User: The target is an ASCH domain-containing protein from the TACK group.

Target sequence: MAGRKPLNFSKEYKQKILSGEKRSTIRLRTSLKLGEIVEVNVGGEKIGTAQIVKVERKRLEQLTDNDARQDGFRNVKELLRALRKHYGKLPRNAEVYILGFKFKAKGRRRKKG

Starting binder: NNYYILIFLSIEVENESDIESGIKSAAYQSLDKLGLSKARFRVIVRDIKSGKTYIYDVEAEIKDDGVKMKMKRL

Predicted complex (target, then binder):
Amino acid sequence: MAGRKPLNFSKEYKQKILSGEKRSTIRLRTSLKLGEIVEVNVGGEKIGTAQIVKVERKRLEQLTDNDARQDGFRNVKELLRALRKHYGKLPRNAEVYILGFKFKAKGRRRKKG
Amino acid sequence: NNYYILIFLSIEVENESDIESGIKSAAYQSLDKLGLSKARFRVIVRDIKSGKTYIYDVEAEIKDDGVKMKMKRL
């Protein structure tokens, strides 16, 4: 499908996305809309597509352990550590977008008679 | 990689463990303000706790998933 926007992830998140442990991503900016289907790239490799099922704006200080678990982390402290790794130090009142998504792995080779 | 601009930054951090995150945040803000996706920086970092000063050579690029950065202490 021509014209799909990418959703790119660091290579370390591949297994969490494939397993369904990571069902959201937190971004400082987004042009993605609810219902939009995107190409999912991890470490530069397309691994499938995803449909955006949530777009929520929160201040960094409002993130919860539930937000963290949906993002693939045990708790908010671990989530904030990951965000700092990706974006550097952010003020507590920084606004972020939580993008919830339903991942579909790209087609696999199958045996068919 | 096409780095045409060298940008000088000066920042303060509360301790040495904050240097990488401080540089990354400052580089992001500079790129965003200037409308650039990538640039090379010379960053002077003062650690307020120790009073020590460090100088870093930094390459930073804004990506969809965060800031990609390489830094080298001079």

Every structure and effect discussed here is computed, and none has been confirmed by experiment.

Characterise the predicted binding outcome of G22S with Y28F.

Reply: Predicted binding improves, and this mutant becomes the running best. Both mutations sit in the binder's first helix. F28 rests against target L28 as the tyrosine did, so the hydroxyl seems dispensable. S22 grazes target K89, where glycine had no steady contact, and binder I62 now meets target R29. Neither mutation can be credited alone.

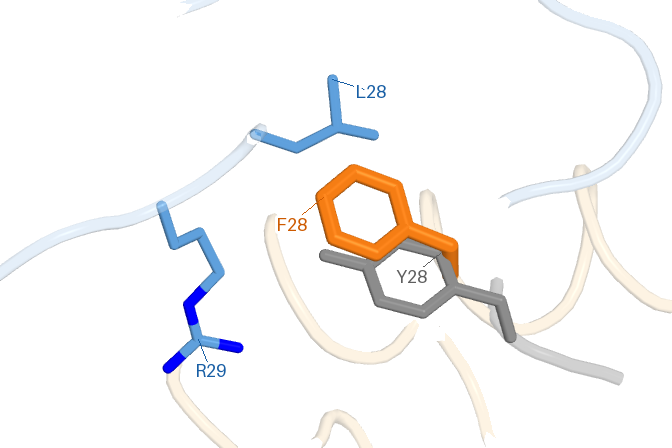
Y28F beside target L28 and R29, with the old side chain gray, the new one orange and target residues blue. Here and below, any dashes link polar atoms that lie close in one sampled model; a bond that most other predictions lack is treated as absent in the text.

User: For D65M, in which direction does predicted binding move?

Reply: Downward, so the running best stays. D65, in a binder loop, hydrogen bonds to both the backbone and side chain of target S10. Methionine is poorly suited to such bonds, which may be why this mutant cannot be placed reliably on the target.

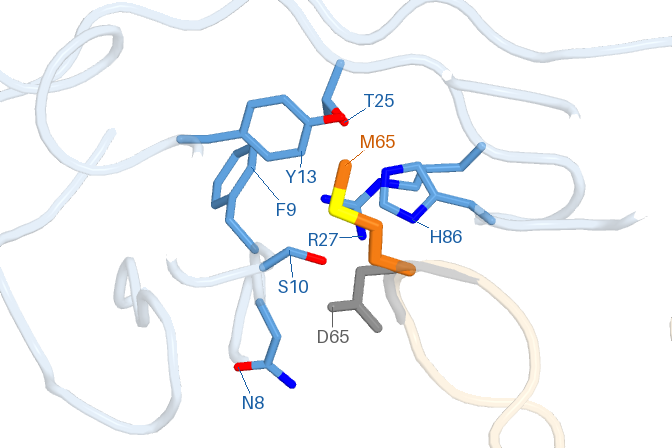
D65M near target N8, F9, S10 and R27.

User: Should S21Q, Q29R, D64S and G66P together be considered a gain-of-binding mutant?

Reply: No, it is predicted to lose heavily and is dropped. Binder S21 had hydrogen bonded to the backbone of target K89, and loop residue D64 had engaged target N8 and R27. Binder Q29 only brushed target P91, and G66 target H86 and Y87. The new binding mode is uncertain. Losing D64's charge is one plausible cause, proline's rigidity another.

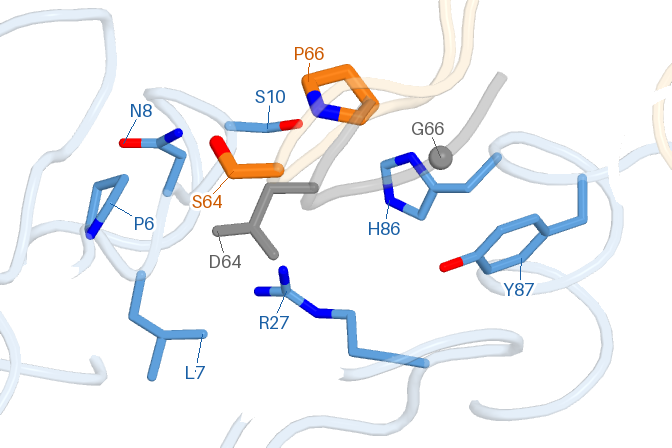
D64S and G66P overlaid on the earlier pose, near target N8, R27, H86 and Y87.

User: Do K24A, D32T, V43F and I48N undermine what the running best does well?

Reply: Yes, severely in the prediction, which finds no dependable arrangement. In the binder helix, K24 had hydrogen bonded to the backbone of target K85 and lain against Y87 and G88, while D32 formed a salt bridge with target R29. Alanine lacks the reach and threonine the charge. Binder V43 and I48 had no steady target contact, though changing them could affect the fold.

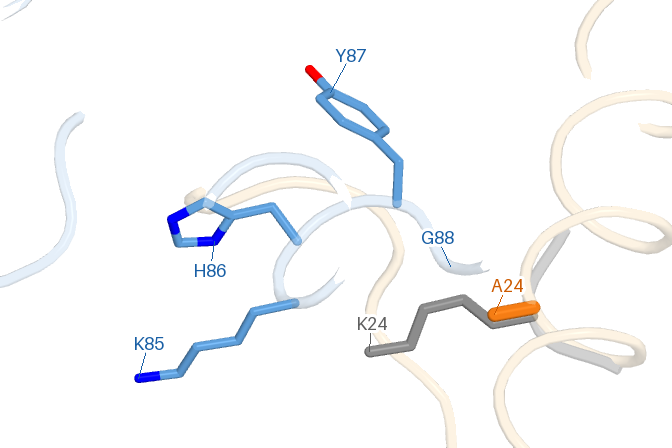
K24A overlaid on the earlier pose, beside target K85, Y87 and G88.

User: What is the expected outcome of K24R, L36I, D64N and D65N?

Reply: Impaired binding is predicted, and none is kept. Binder R24 still covers target Y87 and G88 but loses the bond to K85. Binder N64 still touches target N8, without the hydrogen bonds or the R27 salt bridge. Binder N65 keeps the S10 bonds and adds contact with R27. Binder I36 skims target R29 as leucine did, while I62 loses it. The missing polar links are likely culprits.

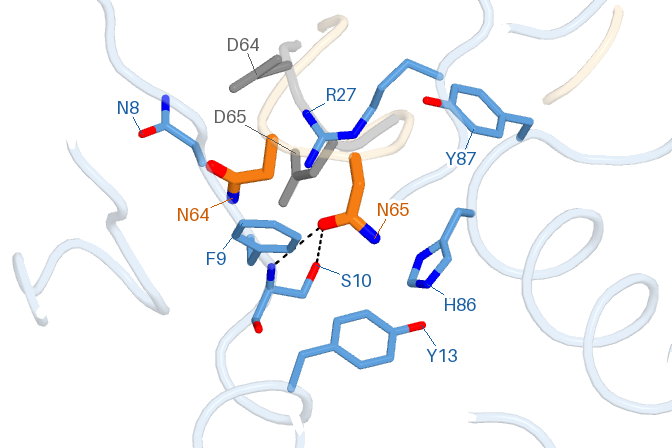
D64N and D65N with target N8, S10 and R27.

User: Which way does I62M shift predicted binding?

Reply: Upward, making it the running best. On the binder's third strand, methionine lies against target R29 just as isoleucine did. Elsewhere, binder D65 gains contact with target F9 and R27, and binder S21 gains contact with G88 while giving up a hydrogen bond to K89. The flexible, unbranched side chain may let the interface settle more closely.

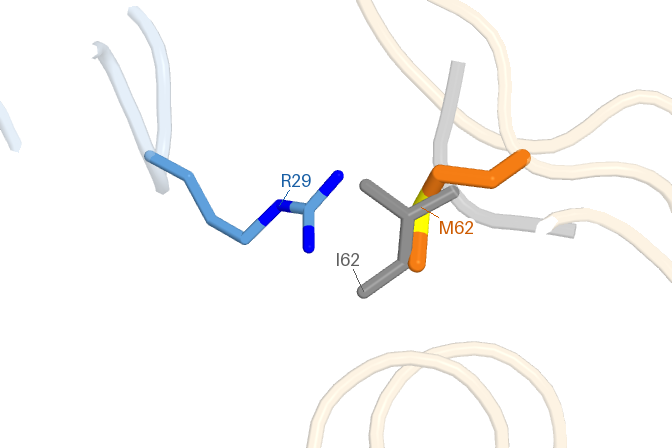
I62M next to target R29.

User: Does D32K count as a gain-of-binding mutation?

Reply: No, it loses predicted binding and is discarded. The salt bridge from the binder helix to target R29 gives way to a glancing touch. Lysine puts a positive charge beside arginine, so this isolated change suggests that the position prefers an acid.

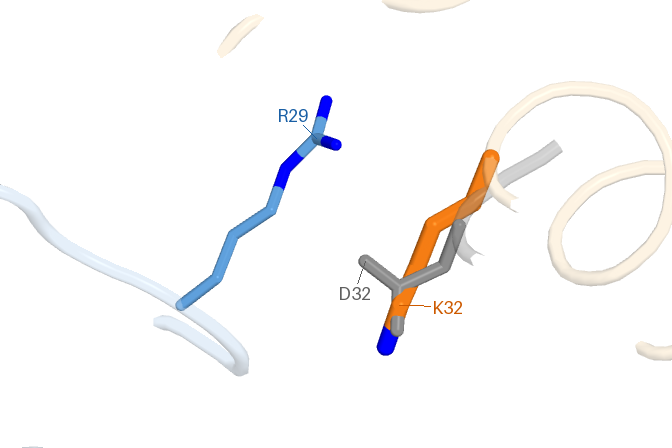
D32K next to target R29.

User: Does D64N alone undermine the running best?

Reply: Yes, predicted binding falls sharply, and the model cannot settle on a complex. Binder D64 had hydrogen bonded to target N8 and R27 and formed a salt bridge with R27. Asparagine has nearly the same shape but no charge, so the charge probably matters. The earlier mutant containing D64N suffered less, for reasons the contacts leave unclear.

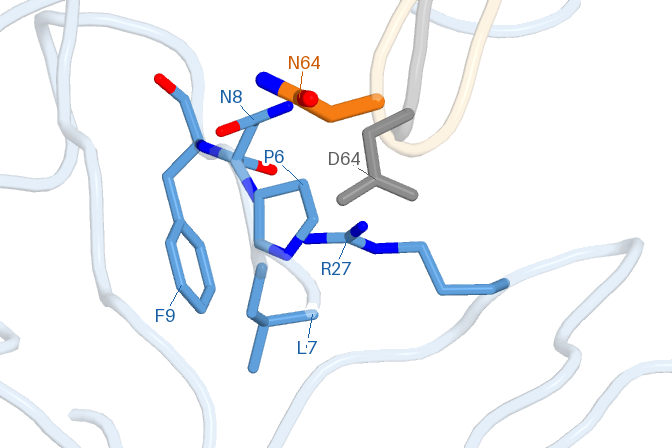
D64N overlaid on the earlier pose, near target N8 and R27.

User: Characterise the predicted effect of K24N with D65H.

Reply: Binding is predicted to be badly impaired, with no trustworthy placement. Asparagine is probably too short to copy binder K24's reach to target K85, Y87 and G88. Histidine brings a ring where binder D65 fitted against target F9 and R27 and bonded to S10. Either could be responsible, and neither is kept.

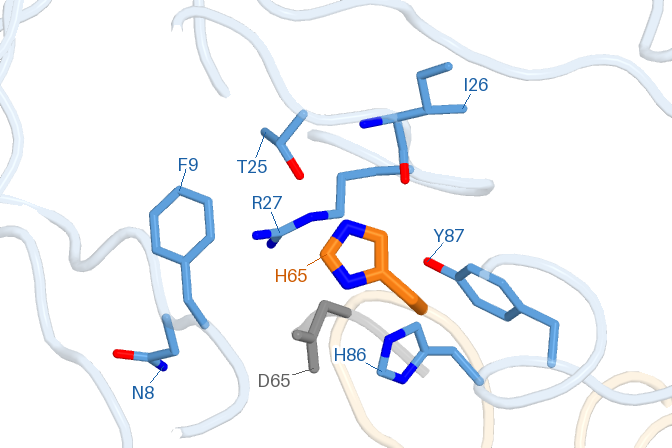
D65H overlaid on the earlier pose, near target F9 and R27.

User: For D18M, S21T, F28V and D65S, indicate the direction of any predicted change.

Reply: Steeply downward, so the running best holds. In the binder helix, M18 and T21 lose their predecessors' contact with target K89, and V28 keeps target Y87 but no longer reaches L28. Binder S65 merely skirts its site, without the S10 hydrogen bonds. Binder Q29 gains contact with target P91, and the backbones of binder L31 and L36 bond to target R29, apparently without compensating.

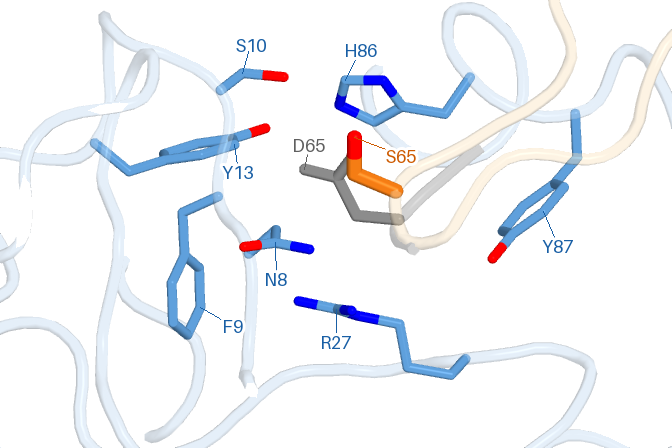
D65S among target F9, S10 and R27.

User: Is K24A with F41Y a gain-of-binding mutant?

Reply: No, it shows a large predicted loss and an unresolved binding mode. Binder F41, on the second strand, had no steady target contact. That makes K24A the likelier cause, since it removes the side chain spanning target K85, Y87 and G88, though an effect of tyrosine on the fold remains possible.

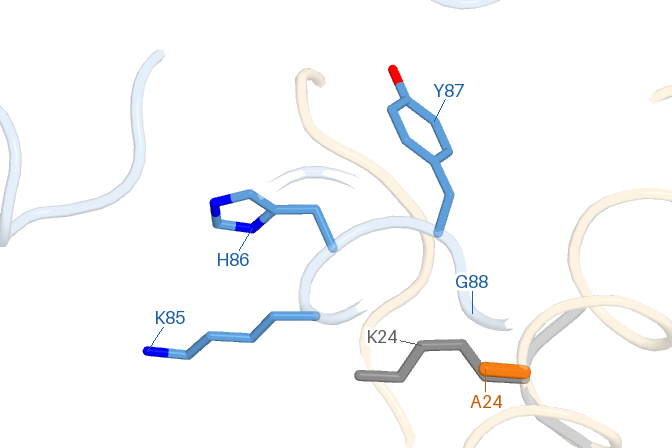
K24A overlaid on the earlier pose, with target K85 through G88.

User: Does K70R undermine the running best?

Reply: No, it keeps pace in the prediction, but is not adopted. Position 70 is on the binder's fourth strand, where neither lysine nor arginine makes lasting contact with the target. The swap also preserves charge, so little change is unsurprising.

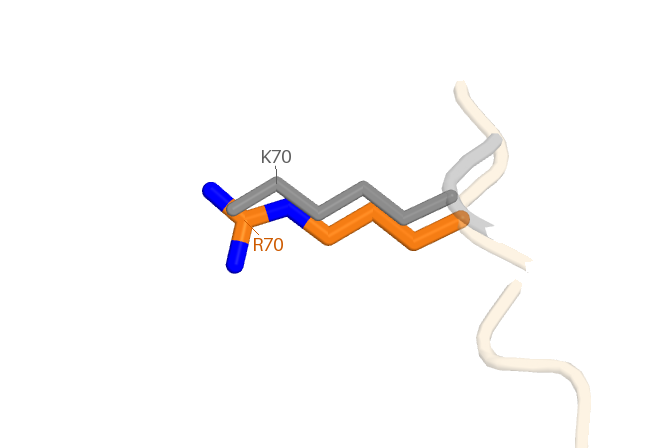
K70R, with no target residue close enough to draw.

User: Characterise the predicted outcome of Y4F, Q29M, I48K and M71L.

Reply: Improved binding is predicted, and all four enter the running best. Binder M29 rests on target P91, where glutamine had no steady partner. Positions 4, 48 and 71 of the binder stay clear of the target before and after. A nonpolar side chain meeting the proline ring is a reasonable explanation, but it is not isolated here.

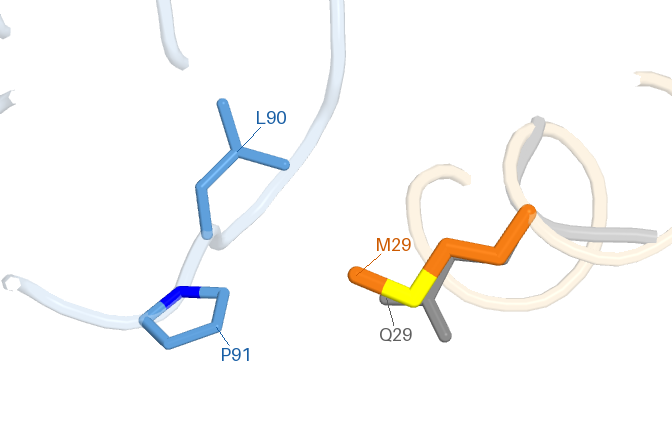
Q29M beside target L90 and P91.

User: In which direction do D32P and V67E move predicted binding?

Reply: Far downward, with no credible docked structure, so both are left behind. Proline removes binder D32's salt bridge to target R29 and may distort the helix. Binder V67, on the fourth strand, had a backbone hydrogen bond with target H86. Glutamate could in principle keep that bond, so its share of the loss is unclear.

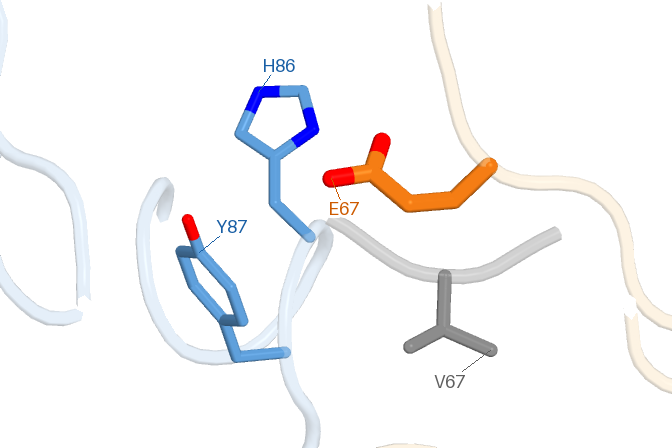
V67E overlaid on the earlier pose, near target H86 and Y87.

User: Should M29Y be considered a gain-of-binding mutation?

Reply: Yes, it gains predicted binding and becomes the running best. Binder Y29 lies against target L90, whereas methionine met P91. Nearby, binder S25 trades its packing against target K89 for a backbone hydrogen bond with Y87. The aromatic ring probably offers leucine a good nonpolar surface and may seat the helix better.

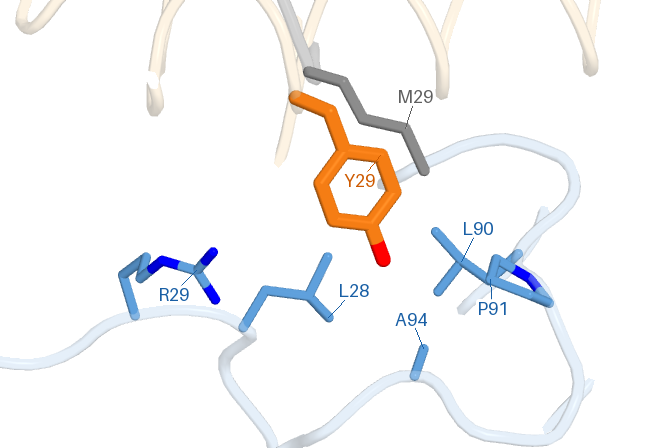
M29Y among target L28, L90, P91 and A94.

User: Do S21E, F28V, Y29W and G66V undermine the running best?

Reply: Yes, greatly in the prediction, despite new contacts. Binder E21 forms a salt bridge with target R84 but loses G88 and K89, while binder D18 loses its bridges to R84 and K89. Binder V28 gives up target L28, and S25 trades its Y87 bond back for K89 contact. Gains include binder W29 reaching target A94 as well as L90, and binder V66 meeting target F9. The losses along the helix seem to outweigh them.

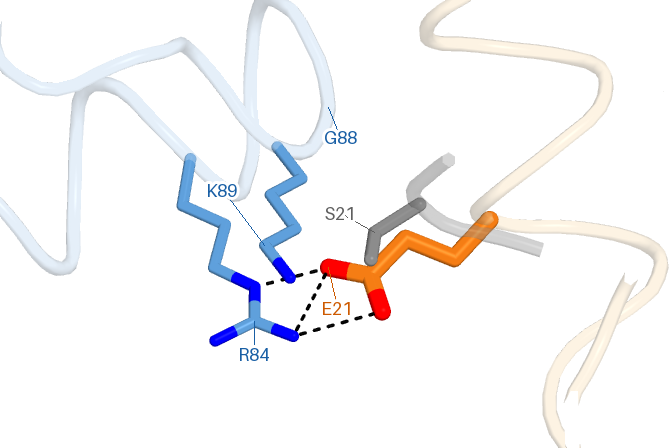
S21E with target R84, G88 and K89.

User: What binding outcome is expected for D18G with D65V?

Reply: Strongly impaired predicted binding, with the binder's position left in doubt. Glycine removes binder D18's salt bridges to target R84 and K89 and may loosen the helix. Valine cannot replace binder D65's side-chain hydrogen bonding at target S10. Both acids are retained, though their effects are not separated here.

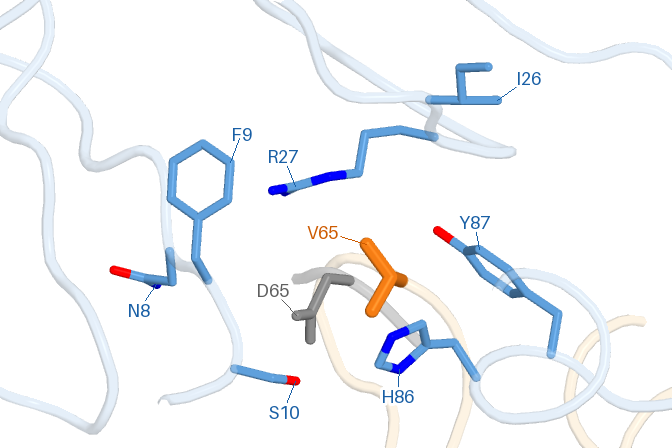
D65V overlaid on the earlier pose, near target F9, S10 and R27.

User: For Y29D with D32T, which way does predicted binding go?

Reply: Sharply downward, with no reliable model of the complex, so the running best stands. Aspartate puts a short, charged group where binder Y29 covered target L90, and threonine cannot form binder D32's salt bridge to target R29. The pair plausibly weakens nonpolar and electrostatic contacts along the same stretch of helix.

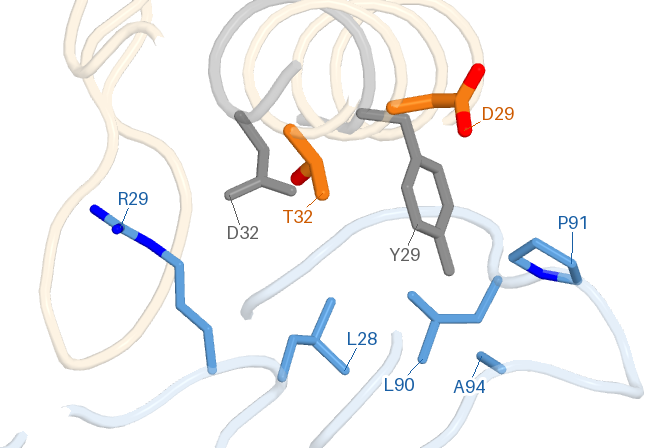
Y29D and D32T near target R29 and L90.

User: Is K24A with Y29T a gain-of-binding mutant?

Reply: No, a large loss is predicted, and no convincing complex emerges. Alanine removes binder K24's reach to target K85, Y87 and G88, and threonine offers target L90 much less surface than tyrosine. Every mutant containing K24A fares far worse, although it never appears alone.

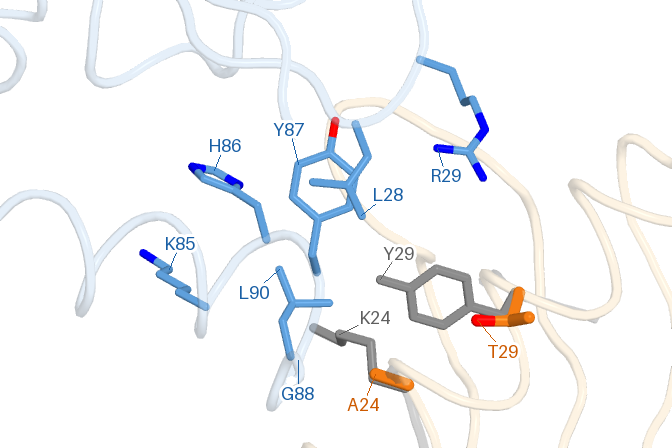
K24A and Y29T overlaid on the earlier pose, near target K85, Y87, G88 and L90.

User: Which design is best overall, and what does this target want from a binder?

Reply: The best carries Y4F, G22S, Y28F, Q29Y, I48K, I62M and M71L. Its predicted binding is far better than the start's, with a confidently modelled interface.

Final binder: NNYFILIFLSIEVENESDIESSIKSAAFYSLDKLGLSKARFRVIVRDKKSGKTYIYDVEAEMKDDGVKMKLKRL

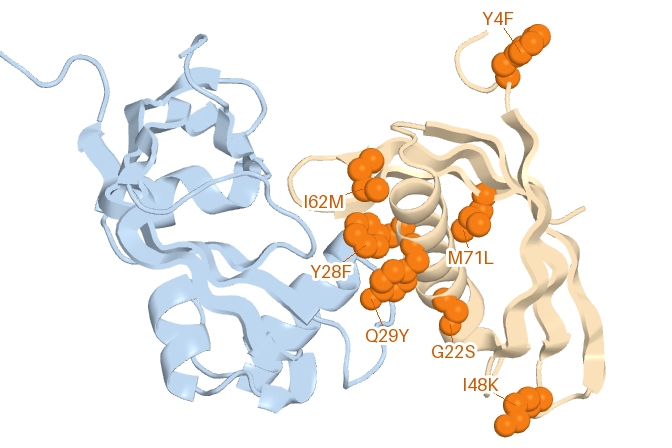
The final complex, with the target pale blue, the binder pale orange and side chains that differ from the start as orange spheres.

The predictions favor acids facing the target's basic residues: binder D64 at target R27, binder D32 at target R29 and, less directly tested, binder D18 at target R84 and K89. Binder position 65 appears to want a compact hydrogen-bonding partner for target S10, with aspartate the best seen.

Along the binder helix, they favor small serines at 21 and 25 and a lysine at 24, following the target from R84 to K89. Aromatic rings suit the nonpolar contacts, with binder F28 against target L28 and Y87, and binder Y29 against target L90. On the strands, methionine is preferred to isoleucine at 62, and binder V67 supplies a backbone bond to target H86.

The predictions argue most directly against neutralising binder D64, reversing the charge of D32 or putting methionine at 65. Combined mutants also warn against shortening K24, enlarging S21, shrinking either aromatic ring or introducing proline at the interface.